Mutational analysis of a minibinder directed at a DUF2383 domain-containing protein

The site on this DUF2383 domain-containing protein from Eubacteriales posed a mixed chemical problem. Its helices presented methionine, leucine, isoleucine and tryptophan side chains, bordered by charged residues and exposed loop backbone. A binder had to cover the nonpolar surface while providing partners for the polar groups around it.

Target sequence: MHKQDTCQLLQECSSGIKMAVDAIREVLPNVKNEELKNKLTACEKEHKKLGEETHSLLIENNARDEEPGMMAKGMSWIKTNLTMSVNPGDDTIANLISTGCDMGVRTLQKYLNECQNASAQAKALAKKVIKLEEDLSVDMRAYL

Starting minibinder, 70 residues: SAQSEKERRVMIGVAERAFNEGVEEGRAKGKPEIEAEARRLLNAVYEAKTSNEAIRRAFDLFEYLDQSLK

Computed backbone of the complex, before any changes:
Amino acid sequence: MHKQDTCQLLQECSSGIKMAVDAIREVLPNVKNEELKNKLTACEKEHKKLGEETHSLLIENNARDEEPGMMAKGMSWIKTNLTMSVNPGDDTIANLISTGCDMGVRTLQKYLNECQNASAQAKALAKKVIKLEEDLSVDMRAYL
Amino acid sequence: SAQSEKERRVMIGVAERAFNEGVEEGRAKGKPEIEAEARRLLNAVYEAKTSNEAIRRAFDLFEYLDQSLK
């Protein structure tokens, strides 16, 4: 019972972290403003650290990552098609990242609320991911 | 602008792909009711006037499909 909630919350954390890392990595070559580039680079690093923590907790709970859902697929298709077709500007990149962050926060908060019996470690991790995504969304506003 | 219009058209294409794959998966999982709401969300993407609007509305479609197909 507790293990089911813990595993589900960790899987959602992992999915959100992977999506964010992939999105930042793919758009980073197109970023023109150095301050924006530095912010995204730093945030990618923070997401990777949380990803390592999430992976460790999944292993501890004998759980594996889920297959990509439509949110992750949609983000991937946007990244590929924008970068290959139109060479997006910083404002489009900032909007894409902030939109993904806002959705990620909403999704993860929903699971945090639903997974009331998750371990304290998983809940603490989910809160760290939510905070990181909220801060990134706010940081993107200057580049819209 | 020409750049913003190109971006908007890219988003329409991605949204159409998400709609087609999501509705197909919904039918396979015995959830044909997904199509009506997914179509409403896709139509909202068509109605977007800017690339930024199209991105946000496409994410509404992705979010709906993601949640509904879990």
């Amino acid at each position: 019972m507790h293990k089911q909630d813990t595993c589900q919350l960790l899987q959602e954390c992992s999915s959100g972290i992977k999506m964010a890392v992939d999105a930042i990595r793919e758009v980073l070559p197109n970023v023109k403003n150095e301050e924006l580039k530095n912010k995204l680079t730093a945030c990618e690093k923070e997401h990777k650290k949380l990803g390592e923590e999430t992976h460790s907790l999944l292993i501890e709970n004998n759980a594996r990552d889920e297959e990509p859902g439509m949110m992750a697929k949609g983000m991937s298709w946007i990244k590929t098609n924008l970068t290959m077709s139109v060479n997006p500007g910083d404002d489009t990149i900032a909007n894409l990242i902030s939109t993904g962050c806002d959705m990620g926060v909403r999704t993860l908060q929903k699971y945090l609320n639903e997974c009331q019996n998750a371990s304290a470690q998983a809940k603490a991790l989910a809160k760290k991911v939510i905070k990181l995504e909220e801060d990134l969304s706010v940081d993107m506003r200057a580049y819209l | 602008s020409a750049q913003s219009e190109k971006e908007r058209r890219v988003m329409i294409g991605v949204a159409e792909r998400a709609f087609n794959e999501g509705v197909e998966e919904g039918r396979a999982k015995g959830k044909p009711e997904i199509e009506a709401e997914a179509r409403r969300l896709l139509n909202a993407v068509y109605e977007a006037k800017t690339s930024n609007e199209a991105i946000r509305r496409a994410f509404d479609l992705f979010e709906y499909l993601d949640q509904s197909l879990k």

All structures and outcomes here were computed, and none was measured. The minibinder met the site mainly through helices 1 and 3. Each variant was built on, and compared with, the best design so far, termed the parent. Target residues are labelled as such, and all others belong to the binder.

Variant 1. D60E lengthened an acidic side chain in helix 3 that only grazed target M103. Predicted binding was essentially unchanged, and the parent was kept. E60 formed a salt bridge with target R106. That arginine was already paired with binder E63, so another carboxylate may have had little to add.

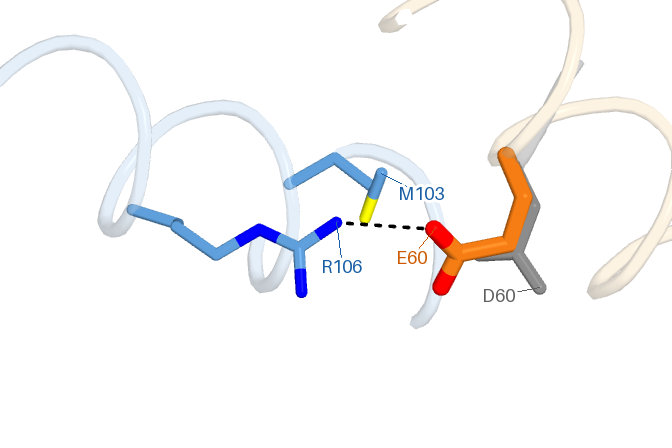
D60E beside target M103 and R106, with the old side chain in gray, the new one in orange and target residues in blue. Only one of the repeated predictions is pictured each time, with dashes for its possible hydrogen bonds; the text goes by what most predictions agree on, which may be fewer bonds.

Variant 2. V10L+K70R altered a helix 1 valine that lay against target N81 and L82, and the terminal lysine, which formed a salt bridge with target E12 and a hydrogen bond with target Y111. The calculation strongly disfavored the pair. L10 exchanged target L82 for target V86, while R70 kept both polar interactions. Leucine may have fitted the valine's space poorly, but the two effects were not separated.

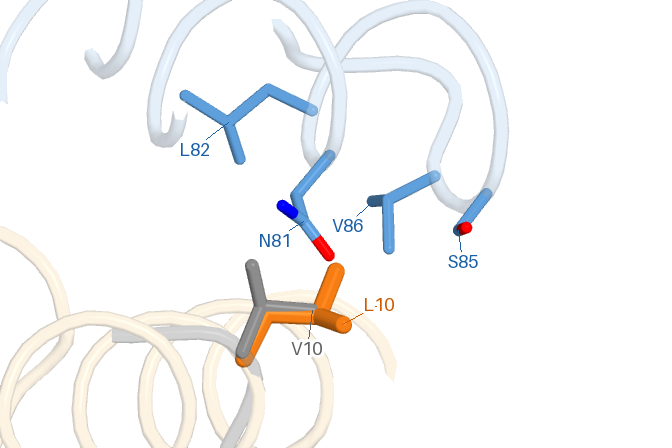
V10L with target N81, L82, S85 and V86.

Variant 3. N20R+E63W replaced a helix 1 asparagine without lasting target contact and a helix 3 glutamate that touched target M71 and M103 and paired with target R106. Computed binding went up sharply, and this variant became the parent. R20 made no persistent contact, whereas W63 rested on target M103 and R106 and hydrogen-bonded to target T107. An indole can cover methionine and arginine side chains while donating a hydrogen bond, which plausibly suited this patch, although a contribution from R20 could not be excluded.

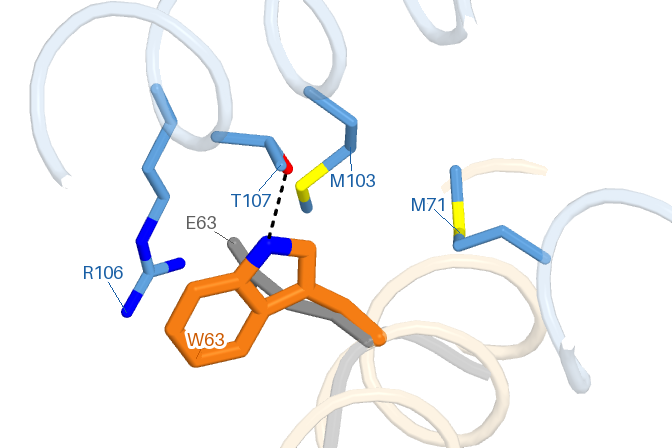
E63W with target M71, M103, R106 and T107.

Variant 4. E21I put a branched hydrocarbon in place of a helix 1 glutamate that leaned on target W77. The mutation was predicted to impair binding. I21 still met target W77 and also reached target M70, so the contacts did not explain the decline. A partly exposed position may have suited the charged residue better.

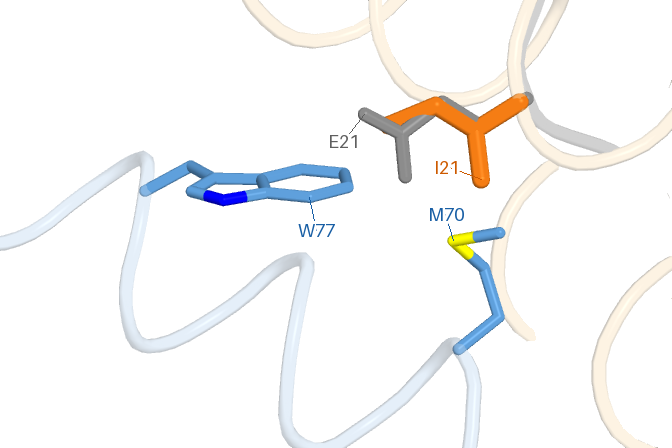
E21I with target M70 and W77.

Variant 5. V14Q introduced a longer, polar side chain where valine in helix 1 touched target W77 and N81. The variant was inferior by the score. Q14 retained those neighbors and added target I78. Removing water from an amide between aromatic and aliphatic side chains probably cost more than the added contact returned.

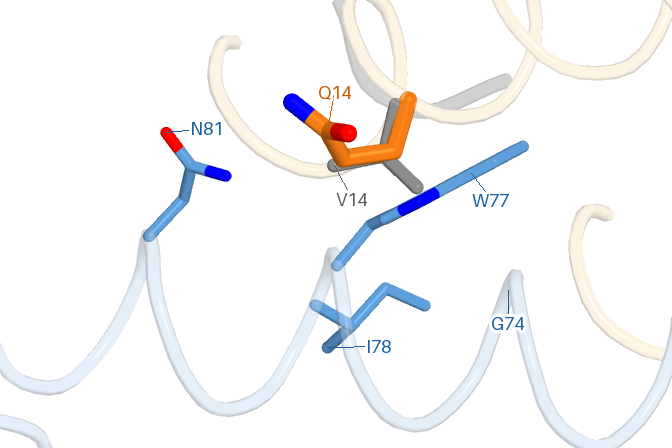
V14Q with target G74, W77, I78 and N81.

Variant 6. E7Y replaced a helix 1 glutamate that contacted target L82 and hydrogen-bonded to target T92. Computed binding went down. Y7 spread across target L82, V86, P88 and T92, and its hydrogen bond went to the backbone of target N87 instead. The wider coverage apparently did not make up for the fit of glutamate beside this loop.

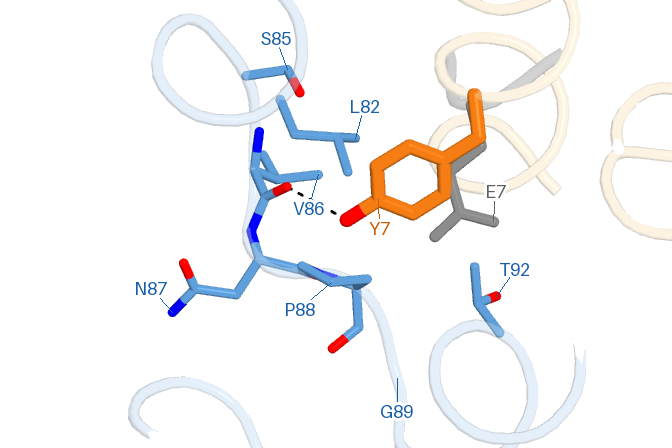
E7Y with target L82, V86, N87, P88 and T92.

Variant 7. N52T+F62Q changed two helix 3 residues. N52 touched target N95 and made a backbone hydrogen bond with it, while F62 sat among target M70, M71, G74 and I78. The combination was predicted to be severely damaging. No reliable bound arrangement emerged, so new contacts could not be assigned. An amide in the nonpolar center was a plausible cause, as was a β-branched threonine in the helix.

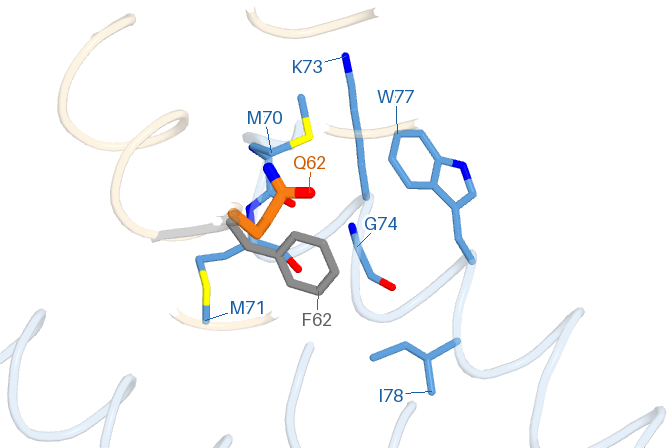
F62Q, with the variant laid onto the parent's pose, near target M70, M71, G74 and I78.

Variant 8. Q67F exchanged a glutamine near the end of helix 3, hydrogen-bonded to target K110, for an aromatic residue. It was disfavored by the calculation. F67 lay against the same lysine but could not accept a conventional hydrogen bond, which suggested that this edge of the site preferred a polar partner.

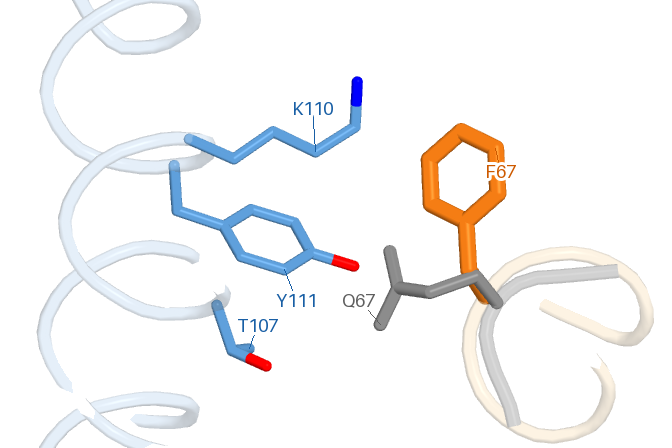
Q67F with target T107, K110 and Y111.

Variant 9. R17Q+F62L altered a helix 1 arginine lying on target W77 and the phenylalanine that contacted target M70, M71, G74 and I78. The pair was predicted to be tolerated, without a gain, and the parent stayed. Q17 still touched target W77, and L62 kept the phenylalanine's partners except target I78. A smaller hydrophobic residue thus seemed adequate at position 62, unless the two mutations offset each other.

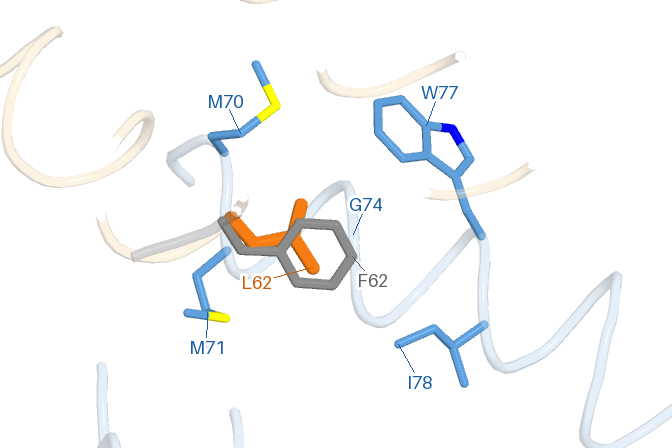
F62L with target M70, M71, G74, W77 and I78.

Variant 10. E7K+S51L reversed the charge of the glutamate beside target L82 and T92 and enlarged a helix 3 serine that scarcely reached target T92. Together they were predicted to impair binding. L51 settled against target T92, while K7 turned to the backbone of target N87 and P88. The leucine may have crowded the lysine away from the threonine, but this variant alone could not apportion the loss.

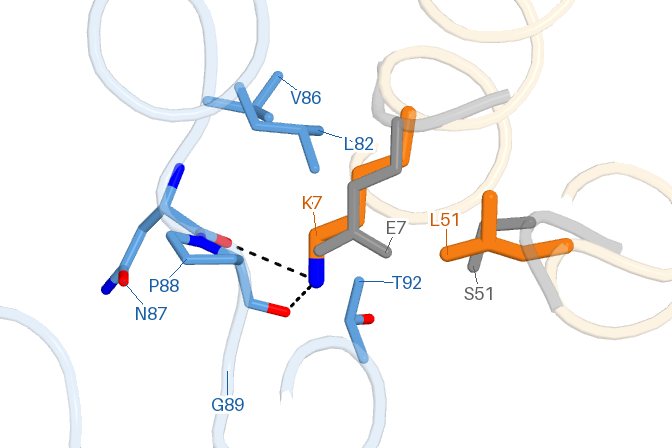
E7K+S51L with target L82, V86, N87, P88, G89 and T92.

Variant 11. D66E extended a helix 3 aspartate that lay against target G69, M70 and M71 and hydrogen-bonded to the backbone of both methionines. The variant was level with the parent by the score and was not adopted. E66 preserved those hydrogen bonds, although it approached the like charge of target E12. Either carboxylate appeared able to satisfy the backbone amides at the start of this target helix.

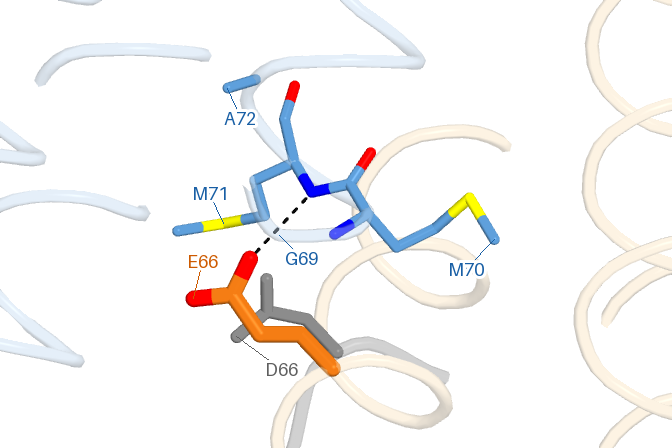
D66E with target G69, M70, M71 and A72.

Variant 12. E7K, now alone, replaced the glutamate that touched target L82 and hydrogen-bonded to target T92. Computed binding fell. K7 kept both interactions, touched target V86 and bonded to the backbone of target P88. Loss of the threonine hydrogen bond therefore could not account for every result at position 7. Glutamate's charge or shape seemed to be preferred, for reasons the contacts did not reveal.

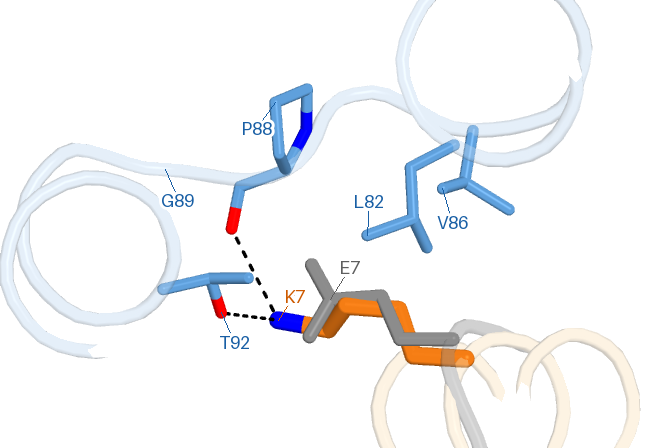
E7K with target L82, V86, P88, G89 and T92.

Variant 13. W63K substituted lysine for the tryptophan that covered target M103 and R106 and hydrogen-bonded to target T107. This variant was far inferior by the score. K63 still touched the methionine, but lost the hydrogen bond and brought positive charge close to target R106. Hydrogen bonds from N52 and R56 to target N95 also disappeared. Because R20 was retained, the result supported a substantial role for the indole, although charge repulsion probably added to the penalty.

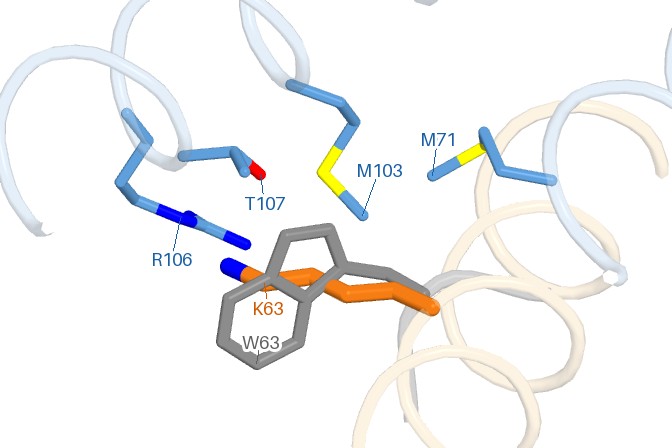
W63K with target M71, M103, R106 and T107.

Variant 14. R17Q+A54Q changed the arginine on target W77 and a helix 3 alanine that had no regular contact with the target. Predicted binding dropped steeply. Q17 stayed on the tryptophan and Q54 remained out of contact, so the interface offered no explanation. Since R17Q had been tolerated in variant 9, suspicion fell on A54Q, whose larger side chain may have disturbed packing between the binder's own helices.

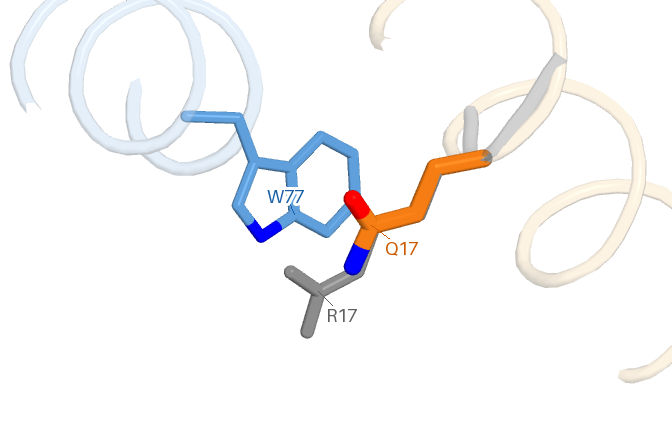
R17Q with target W77.

Variant 15. K70Y replaced the terminal lysine, which paired with target E12 and rested against target Y111. The mutation was heavily disfavored by the calculation. Y70 lost both interactions and only brushed target M70. The missing salt bridge was a likely cause, as a neutral ring could not complement the glutamate's charge.

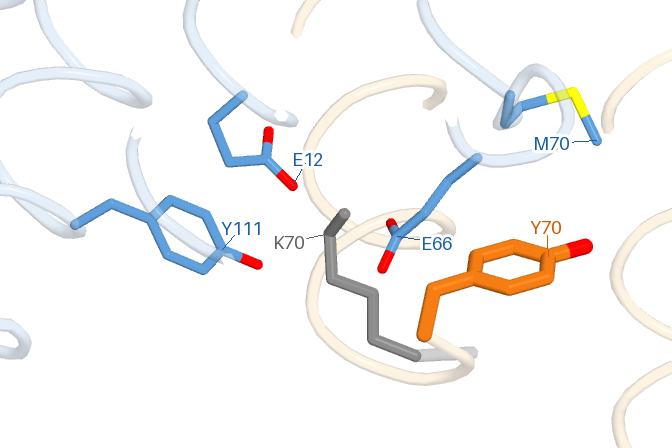
K70Y with target E12, E66, M70 and Y111.

Variant 16. F59T shortened a helix 3 residue whose ring lay amid target M71, M75, I78, L96, T99, G100 and M103. Computed binding hardly moved, and the parent was retained. T59 reached only target M71, T99 and M103, while F62 gained contact with target M75. The neighboring ring may have compensated in part. An extensive footprint in the model did not make a side chain indispensable.

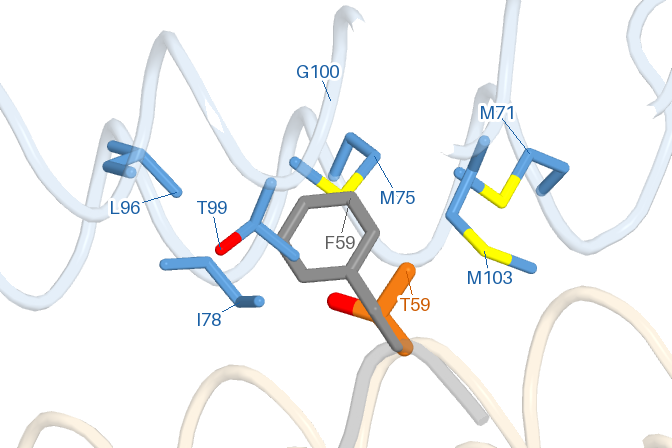
F59T with target M71, M75, I78, L96, T99, G100 and M103.

Variant 17. R56W placed an indole where a helix 3 arginine hydrogen-bonded to target N95. It was predicted to impair binding greatly. The binder shifted, with W56 lying on target D102, M103 and R106, and E7 left target L82 and T92 to bond with target N95. Accommodating the bulky ring apparently came at the expense of interactions elsewhere along the interface.

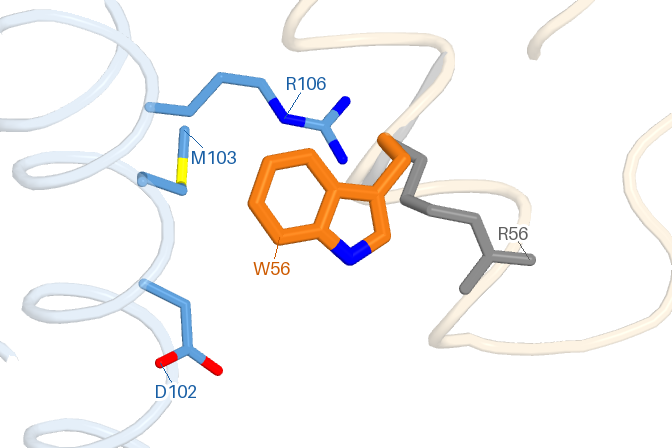
R56W, with the parent laid onto the new pose, near target D102, M103 and R106.

Variant 18. D60E was made in the parent carrying N20R+E63W, where the aspartate again made only marginal contact with target M103. The mutation was predicted to improve binding, and the variant became the parent. E60 formed a salt bridge with target R106, as it had in variant 1. The likely difference was that E63 no longer paired with this arginine, so E60 supplied a missing countercharge alongside W63.

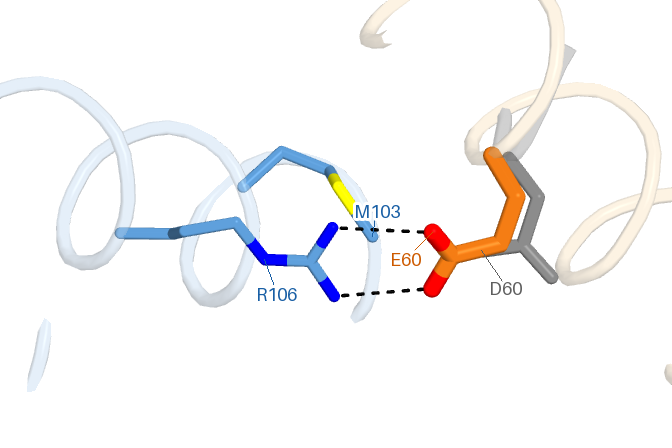
D60E with target M103 and R106.

Variant 19. Q3I replaced a glutamine near the start of helix 1 that hydrogen-bonded to the backbone of target V86. The calculation disfavored it, and the parent stood. I3 made no sustained contact with the target, presumably because it lacked both the reach and the polar group needed to engage that backbone.

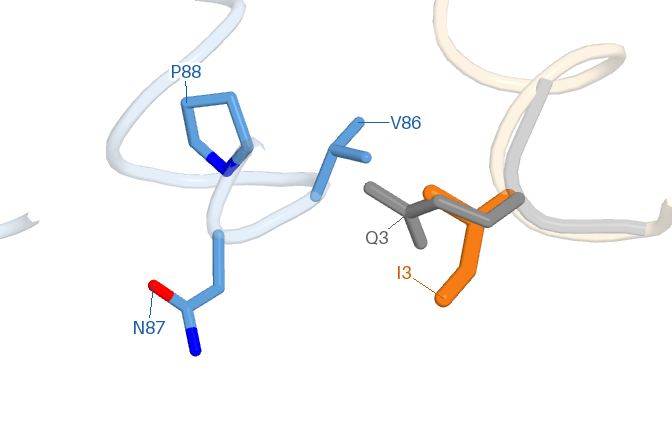
Q3I with target V86, N87 and P88.

The best design overall was variant 18, which carried N20R+D60E+E63W. It was far superior to the starting design by the score, and its interface was predicted with confidence.

Final sequence: SAQSEKERRVMIGVAERAFREGVEEGRAKGKPEIEAEARRLLNAVYEAKTSNEAIRRAFELFWYLDQSLK

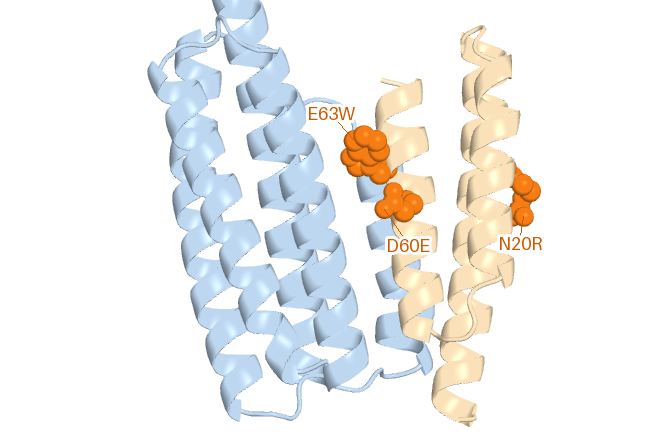
The final complex, with the target in pale blue, the binder in pale orange and side chains that differ from the start as orange spheres.

Overall, the predictions favored a nonpolar center held between specific polar contacts. Around target M103, R106 and T107, the preferred arrangement was tryptophan at binder position 63, providing cover and a hydrogen bond, with glutamate at position 60 providing the countercharge. Positions 59 and 62 occupied the methionine-rich center and allowed some latitude: threonine was tolerated at 59, and leucine at 62 in the company of R17Q. Along helix 1, the favored design kept compact valines at positions 10 and 14 against target W77, N81 and L82.

At the margins, the predictions favored Q3 for the backbone of target V86, E7 beside target T92, E21 beside target W77, R56 for target N95, Q67 for target K110 and K70 for target E12. Either acidic residue served at position 66 for the backbone of target M70 and M71. The calculations argued against replacing these polar residues with hydrophobic or aromatic ones wherever that was tried, and against lysine at position 7 or 63 and glutamine at position 14. Paired mutations suggested, less firmly, avoiding glutamine at position 62 or at the noncontacting position 54.